Q: The target is a bacterial HTH cro/C1-type domain-containing protein: MRKVPYPHPGELLLEEFLKPIGITQYRLAKEIGVPQRRIGEIVTGTRAITVDTGLRLSRFFGMSEDFWIGLQMDYDATKAKDSLAKTLAKIKPWTLREVHSGTPASQSTEADGEDSASLEQLQTLQG

The starting binder is an antibody Fv: VH: QVQLVQSGAEVKKPGASVKVSCKAFGYTSTKYLSHWVRQAPGQGLEWVGWIIFSYGYANYAQKFQGRVTMTRDTSISTAYMELSRLRSDDTAVYYCARPKENEPGLSIWGQGTMVTVSS VL: DIQMTQSPSSVSASVGDRVTIACRASESVFEVLNWYQQRPGKAPQLLIYAASTLQSGVPSRFSGSGSGTDFTLTINSLQPEDFATYYCQQILRAPYTFGGGTKLEIK

Structure prediction before any mutation:
Amino acid sequence: MRKVPYPHPGELLLEEFLKPIGITQYRLAKEIGVPQRRIGEIVTGTRAITVDTGLRLSRFFGMSEDFWIGLQMDYDATKAKDSLAKTLAKIKPWTLREVHSGTPASQSTEADGEDSASLEQLQTLQG
Amino acid sequence: QVQLVQSGAEVKKPGASVKVSCKAFGYTSTKYLSHWVRQAPGQGLEWVGWIIFSYGYANYAQKFQGRVTMTRDTSISTAYMELSRLRSDDTAVYYCARPKENEPGLSIWGQGTMVTVSS
Amino acid sequence: DIQMTQSPSSVSASVGDRVTIACRASESVFEVLNWYQQRPGKAPQLLIYAASTLQSGVPSRFSGSGSGTDFTLTINSLQPEDFATYYCQQILRAPYTFGGGTKLEIK
């Protein structure tokens, strides 16, 4: 079985919500108070789901407020990681230059632990 | 045409967990929502939730929030529903279901999985 | 959550009768309402979607009508195979609630 790529969130909106429930793009736009063109551009993949539109969609479909926003963010992050792979690899994690405020920098030693693992833990704590 | 085949019946004690599988056969699509619906003996249909097969995100009915987890394995076209901290009133047939492409409604159903919770 | 109320909870009828089953939503669901038939021991089967559109292969004696909050399923000229339980469901927004069901029994 081939591994599934992430579809654009607009494709999900069209194929898994609008078509199965039988609501037109025009009707959706009317009910959530946005221009029809915006819905058309989202479902064709030429417009991202903004926070404003995502909140309206989540309210209309009865989902958590971050549902559509999260889908769009995951999609964008995946594309950005692919296009930025080499650039990101050149960025040195902060823990390789300076210890955290209040931590003795000169005494912190991690054998060979200069890689992104420390950054991932800091990002996890902040997220 | 897509067919949904579910795992076999389960007998569980209160407080345990159960994990039901739902494997799709036939033409495979990765763009479908996989719904779960249950029916206690002699009772009506109750929507449990759905999972987006492609992203793995799920949405649950409030009643099950915190006790249900839906997952999937795209490599074997299988959706899962796990229900924890089982109680006797979780005794039901659990169905997976999905819409047919380009048509509203839940037109494709698994055969059902009986889960019995008894001491 | 959108509550779906079906009536009656059961109905007895004879072959050839016309039967009408009602479904009411607690708020407007537009036309986003499905009807299912469930025979004993079987999974539900979709009959009608979008309030009034017959699923492929469903006999024309079945019809659905309504919009907003009030919907009906009608079976004209009841047949022996129609004795089952019928459910409405809104699929406008989660949770995708079902009505309580209407059991159709032979008189």

Where do they meet?

A: With each chain numbered sequentially, the heavy chain covers target Leu12, Phe17, Pro20, Phe67 and Leu71, beside the acidic Glu11 and Glu16. The light chain meets target Ile21, Arg27, Glu31, Phe60 and Phe61. The site is mostly helical. However plausible they seem, the structures and binding effects here are predictions, not measurements.

Q: The best design so far serves as the template. What do heavy I52V and Y55R do to it?

A: In CDR-H2, Ile52 touches target Leu12, Phe67 and Leu71; Tyr55 touches target Tyr6, Leu12 and Leu71 and hydrogen-bonds to the Pro7 backbone. Predicted affinity increases, and both changes enter the template. Val52 keeps only Leu12 and Arg55 makes little contact, but heavy Ser54 and Asn59 gain hydrogen bonds to target Glu16 and Gly62. The loop may settle better, though other hydrogen bonds are lost.

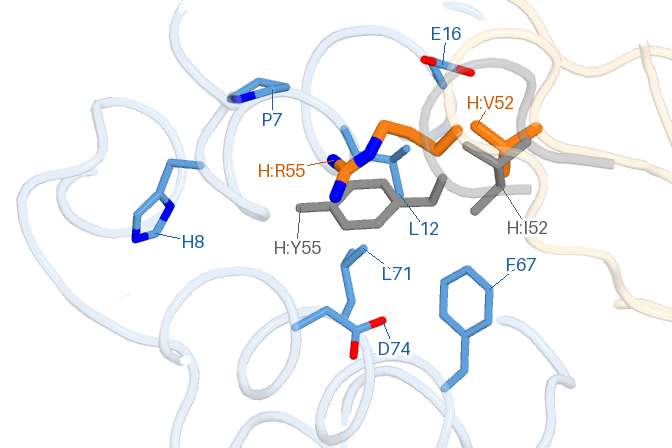
Heavy I52V and Y55R near target Pro7, Leu12 and Leu71, with old side chains gray, new ones orange and target residues blue. Each close-up shows one of several predicted models, with close polar atoms joined by dashes; some don't hold up in repeat predictions, and the text doesn't count them.

Q: What about heavy K31R and P99A with light I91M?

A: Heavy Lys31 forms a salt bridge with target Glu11, heavy Pro99 has no stable contact, and light Ile91 touches target Ile21. Predicted binding is weaker, so the template stands. Arg31 keeps the bridge, Ala99 stays clear, and Met91 only grazes Ile21. Looser packing there may contribute.

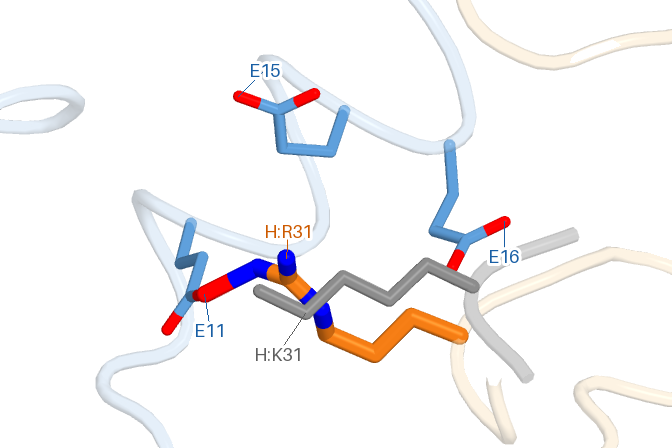
Heavy K31R beside target Glu11, Glu15 and Glu16.

Q: And light F30L with R93G?

A: Light Phe30, in CDR-L1, rests against target Arg27, Glu31 and Phe60; light Arg93, in CDR-L3, lies along target Phe60 to Gly62, bonding to the Phe60 backbone. The pair is predicted to be very damaging and is dropped. Leu30 keeps the same partners, but Gly93 hardly reaches its own. Removing the long side chain probably leaves that stretch unsupported.

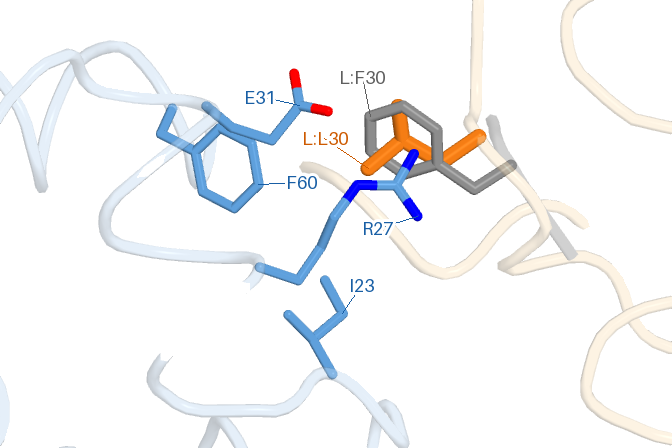
Light F30L among target Arg27, Glu31 and Phe60.

Q: What comes of heavy L33M and W50I with light F30Y?

A: Heavy Leu33 touches target Phe17, heavy Trp50 covers target Phe17, Met63 and Phe67, and light Phe30 meets target Arg27, Glu31 and Phe60. The set is predicted to be tolerated, without displacing the template. Ile50 keeps only Met63, while Met33 adds target Glu16 and Tyr30 hydrogen-bonds to target Glu31. Gains and losses may cancel.

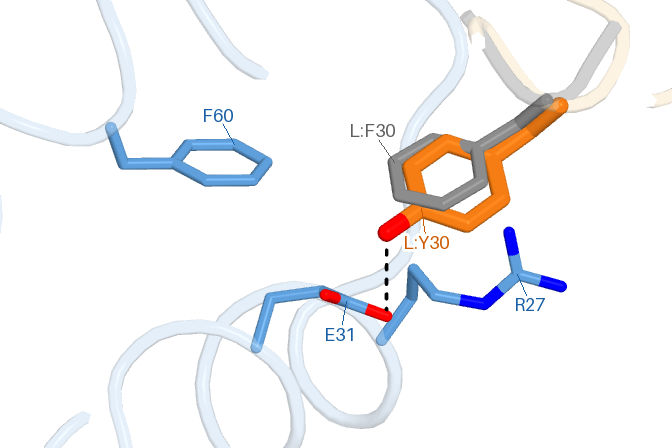
Light F30Y with target Arg27, Glu31 and Phe60.

Q: How do heavy P104N and light R93L fare?

A: Heavy Pro104, in CDR-H3, sits on target Pro20, and light Arg93 bonds to target Phe60. The predicted effect is strongly negative, so neither stays. No reliable bound arrangement emerges, leaving no contacts to explain it.

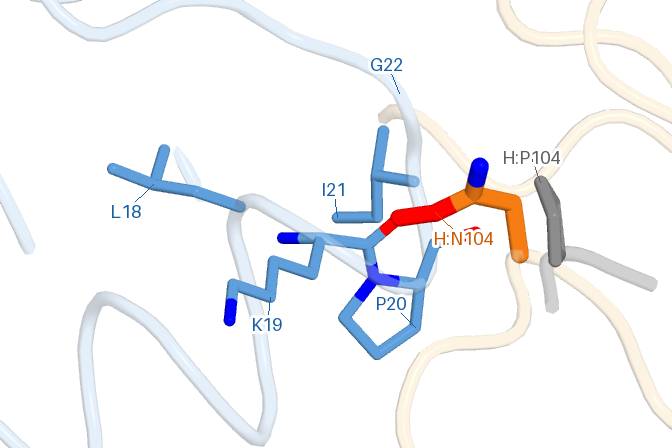
Heavy P104N near target Lys19, Pro20 and Ile21.

Q: What of heavy Y32N and P104Y with light V32M?

A: The heavy Tyr32 backbone bonds to target Glu16, heavy Pro104 meets target Pro20, and light Val32 meets target Ile21. Predicted affinity decreases sharply, and the template remains. The binder cannot be placed with confidence. Proline's rigidity may help shape CDR-H3, but the accompanying changes could matter too.

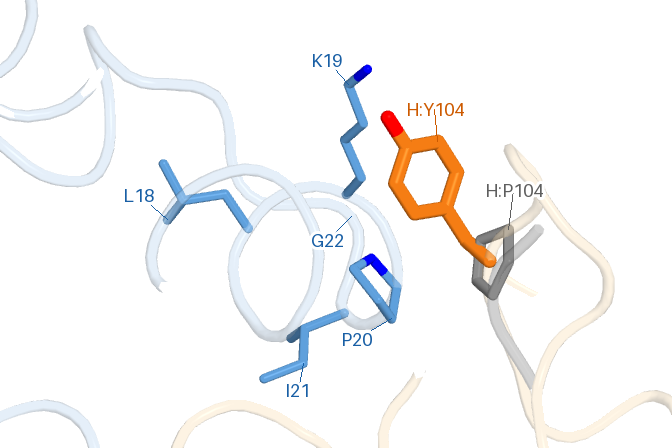
Heavy P104Y near target Pro20, Ile21 and Gly22.

Q: And heavy E103D with light R93K?

A: Heavy Glu103 brushes target Pro20, while light Arg93 bonds to the target Phe60 backbone. Predicted binding is much weaker, and both are discarded. Asp103 has no lasting contact. Lys93 still lies along Phe60 to Gly62 but lacks the hydrogen bond, and several heavy-chain contacts vanish. Positive charge alone may not replace arginine's guanidinium group.

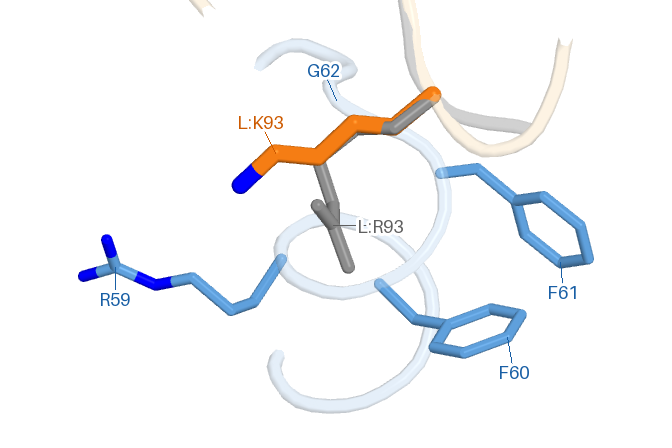
Light R93K beside target Phe60, Phe61 and Gly62.

Q: What happens with heavy S54N and light V32F?

A: Heavy Ser54 hydrogen-bonds to target Glu16, and light Val32 touches target Ile21. The predicted effect is negative, leaving the template unchanged. Phe32 spreads onto target Gly22 and Ile23, but Asn54 loses the bond. The extra surface apparently fails to compensate.

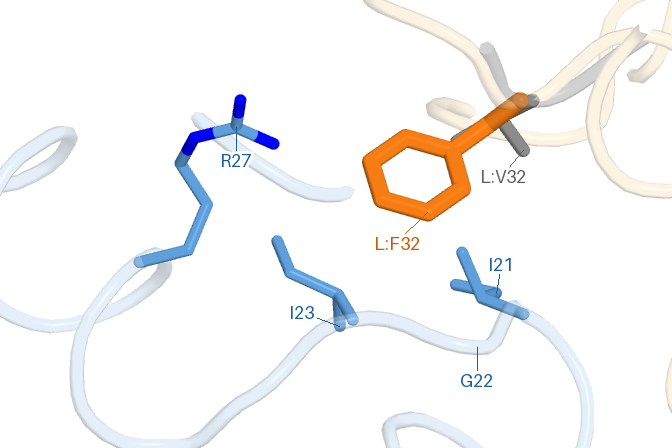
Light V32F against target Ile21, Gly22 and Ile23.

Q: How about light F30Y, I91F and A94Y?

A: Light Phe30 meets target Arg27, Glu31 and Phe60, light Ile91 meets target Ile21, and light Ala94 shares a backbone hydrogen bond with target Phe61. This round is predicted to be highly damaging and is set aside. Tyr30 bonds to target Glu31 and Tyr94 keeps the backbone bond, but Phe91 shifts to target Pro20, and heavy Ser54 and Asn59 lose their bonds. The added bulk may displace the binder.

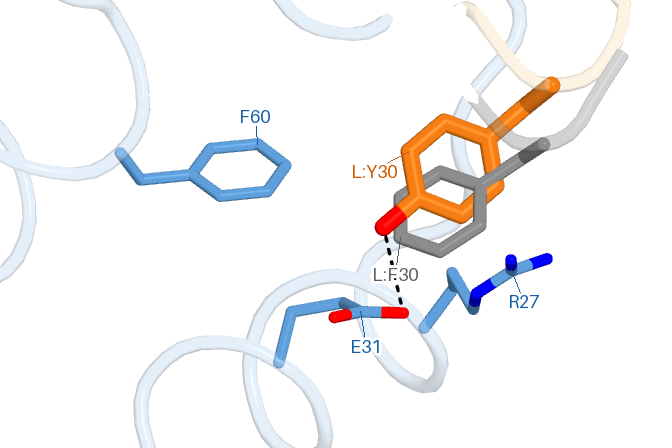
Light F30Y beside target Arg27, Glu31 and Phe60.

Q: And heavy Y57A and P99A with light A94P?

A: Heavy Tyr57 covers target Phe67 and Leu71 and bonds to Asp74. Heavy Pro99 lacks stable contact, and light Ala94 bonds to target Phe61. The combination is predicted to be advantageous and becomes the template. Ala57 keeps Phe67, Ala99 reaches target Pro20, and Pro94, having no backbone NH, rests on Phe61 without the bond. Heavy Leu33, Trp50 and Val52 gain target Ile21, Phe61 and Phe17 respectively, suggesting that a better hydrophobic fit outweighs the lost hydrogen bonds.

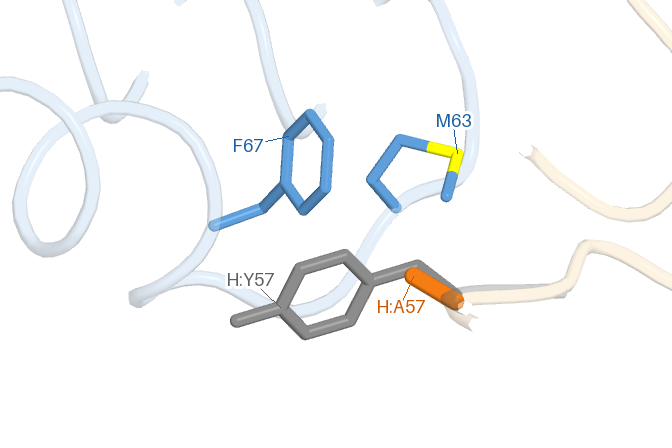
Heavy Y57A near target Met63 and Phe67, with the old binder laid onto the new pose.

Q: What do heavy A58N and light F30V do?

A: Heavy Ala58 skims target Gly62 and Met63, and light Phe30 now rests on target Arg27. Predicted affinity decreases, so neither is kept. Both replacements retain those contacts, which explain little, though heavy Val52 loses target Phe67.

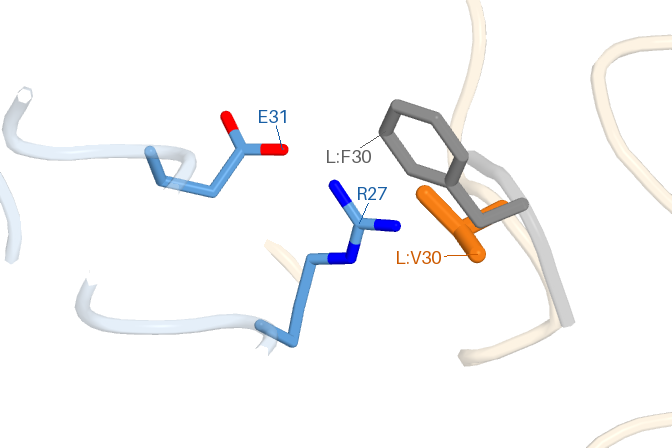
Light F30V near target Arg27 and Glu31.

Q: What about heavy S107G with light I91M?

A: Heavy Ser107 has no lasting contact, and light Ile91 touches target Ile21. Predicted binding is stronger, and the template takes both. Gly107 stays clear and Met91 meets Ile21, so contacts offer no clear reason. Methionine only grazes Ile21 in the earlier round, so its fit may depend on its surroundings.

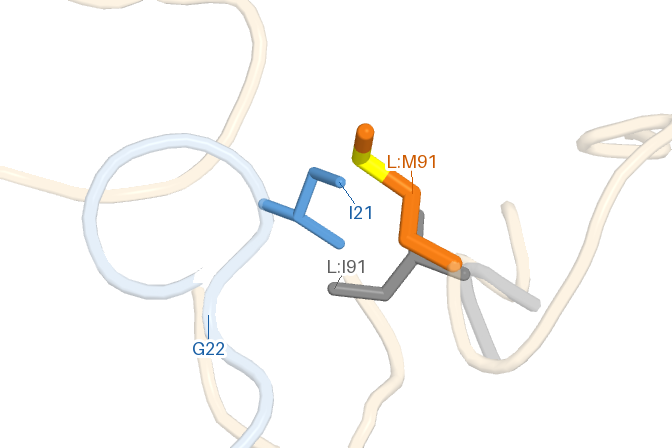
Light I91M beside target Ile21 and Gly22.

Q: How do heavy L33V and S54T fare with light F30L?

A: Heavy Leu33 touches target Phe17 and Ile21, heavy Ser54 bonds to target Glu16, and light Phe30 meets target Arg27. Predicted affinity decreases greatly, and the template holds. Val33 trades its packing for a backbone bond to Glu16, and Thr54 loses its bond. Leu30 adds target Glu31, while light Leu92 loses target Arg27 and Glu31. Valine may be too short for the hydrophobic patch.

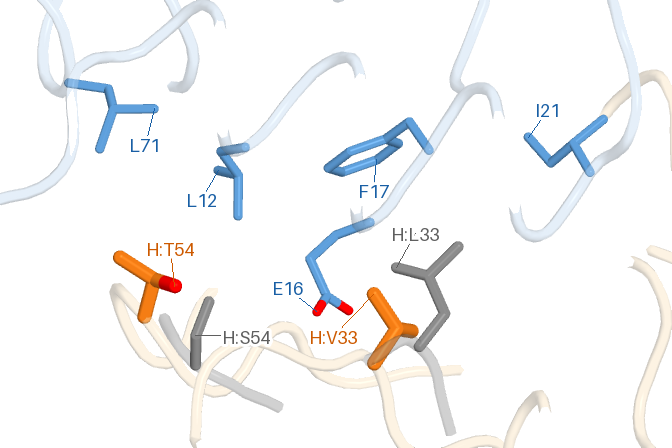
Heavy L33V and S54T near target Glu16, Phe17 and Ile21.

Q: And heavy A58L with G105P?

A: Heavy Ala58 skims target Gly62 and Met63, and heavy Gly105 bonds backbone to backbone with target Pro20. The pair is predicted to be severely damaging and is dropped. No dependable complex emerges, but proline cannot donate that hydrogen bond, a plausible cause.

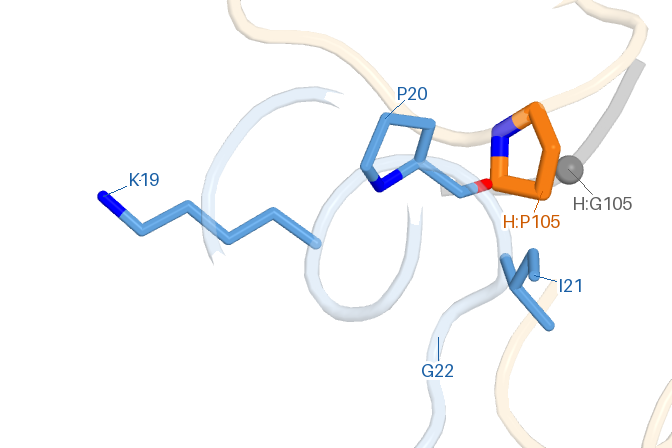
Heavy G105P near target Pro20 and Ile21, with the variant laid onto the earlier design's pose.

Q: What follows from heavy Y32H and P104Q with light L92R?

A: Heavy Tyr32 grazes target Glu16, heavy Pro104 now meets target Gly22, and light Leu92 lies against target Arg27 and Glu31. Predicted binding is far weaker, so none is retained. The new contacts are uncertain. Losing proline, or placing a positive charge near Arg27, might be responsible.

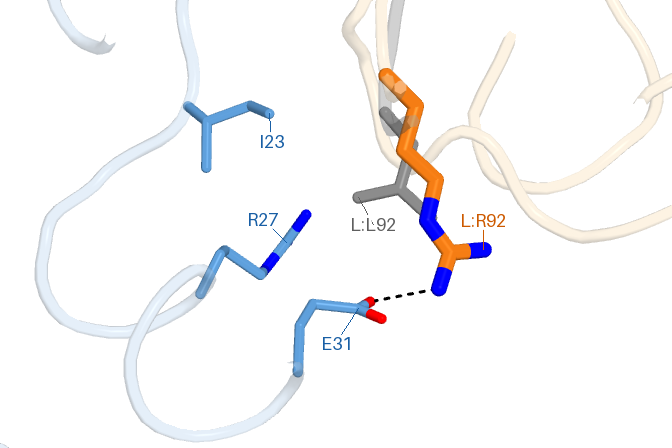
Light L92R among target Ile23, Arg27 and Glu31.

Q: What about heavy K31R and K100E with light E31D?

A: Heavy Lys31 pairs with target Glu11; heavy Lys100 and light Glu31 have no stable target partner. Predicted affinity is essentially unchanged, and the template stays. Glu100 and Asp31 remain clear, while heavy Arg31 bridges to both target Glu11 and Glu16. Competition from water may limit the extra bridge's value.

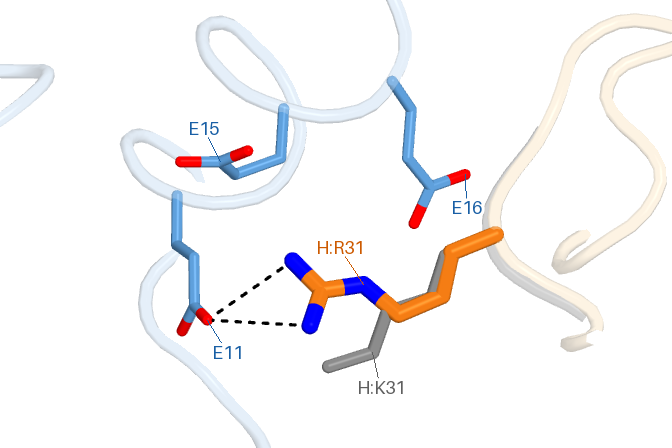
Heavy K31R with target Glu11, Glu15 and Glu16.

Q: And heavy R55L with light L92V?

A: Heavy Arg55 now bonds to target Tyr6 and covers Phe67 and Leu71; light Leu92 touches target Arg27 and Glu31. The predicted effect is strongly negative, and both are rejected. Leu55 keeps the packing without the bond, and the shorter Val92 scarcely reaches the target. Either loss could matter.

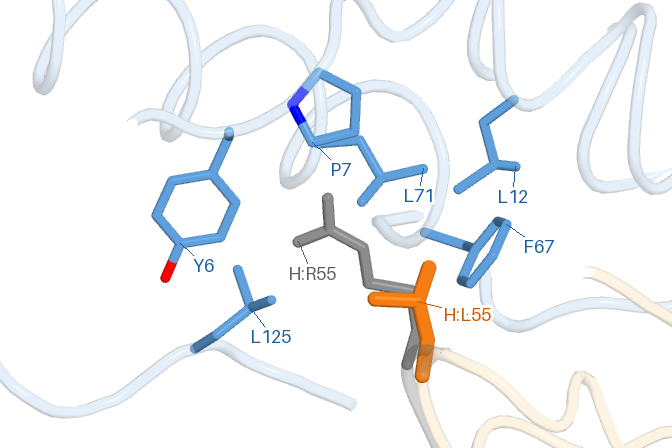
Heavy R55L near target Tyr6, Phe67 and Leu71.

Q: Which design comes out best?

A: The template with heavy I52V, Y55R, Y57A, P99A and S107G and light I91M and A94P, whose predicted binding is far stronger than at the start: VH: QVQLVQSGAEVKKPGASVKVSCKAFGYTSTKYLSHWVRQAPGQGLEWVGWIVFSRGAANYAQKFQGRVTMTRDTSISTAYMELSRLRSDDTAVYYCARAKENEPGLGIWGQGTMVTVSS VL: DIQMTQSPSSVSASVGDRVTIACRASESVFEVLNWYQQRPGKAPQLLIYAASTLQSGVPSRFSGSGSGTDFTLTINSLQPEDFATYYCQQMLRPPYTFGGGTKLEIK

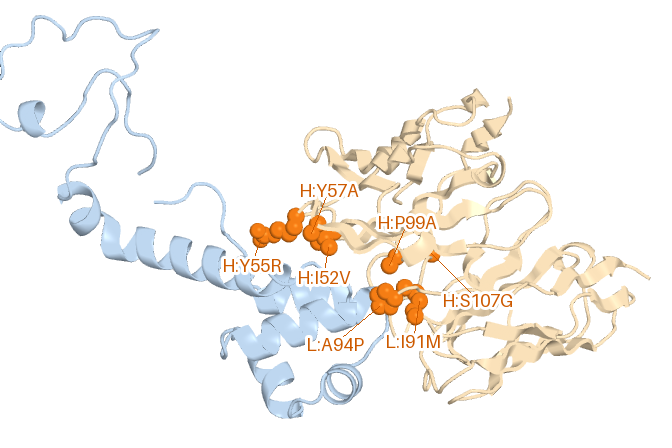
The final complex, with the target pale blue, the binder pale orange and side chains that differ from the start as orange spheres.

Q: What does this target want from a binder?

A: Changes come in groups, so individual preferences are inferences. The predictions favor hydrophobic side chains at heavy 33, 50 and 52 and light 91 and 94, covering target Phe17, Ile21, Phe61 and Phe67, with small residues at heavy 57 and 99. Around that core, they favor a positive charge at heavy 31 for target Glu11, heavy Ser54 for target Glu16, and heavy Arg55 for target Tyr6. An aromatic residue at light 30, with light Leu92 and Arg93, appears to suit the patch of target Arg27, Glu31 and Phe60.

The predictions disfavor replacing light Arg93, even with lysine, shortening heavy Leu33 or light Leu92, and crowding CDR-L3 with aromatic rings. They also favor leaving heavy Pro104 and Gly105 intact, where CDR-H3 meets target Pro20 and Gly22.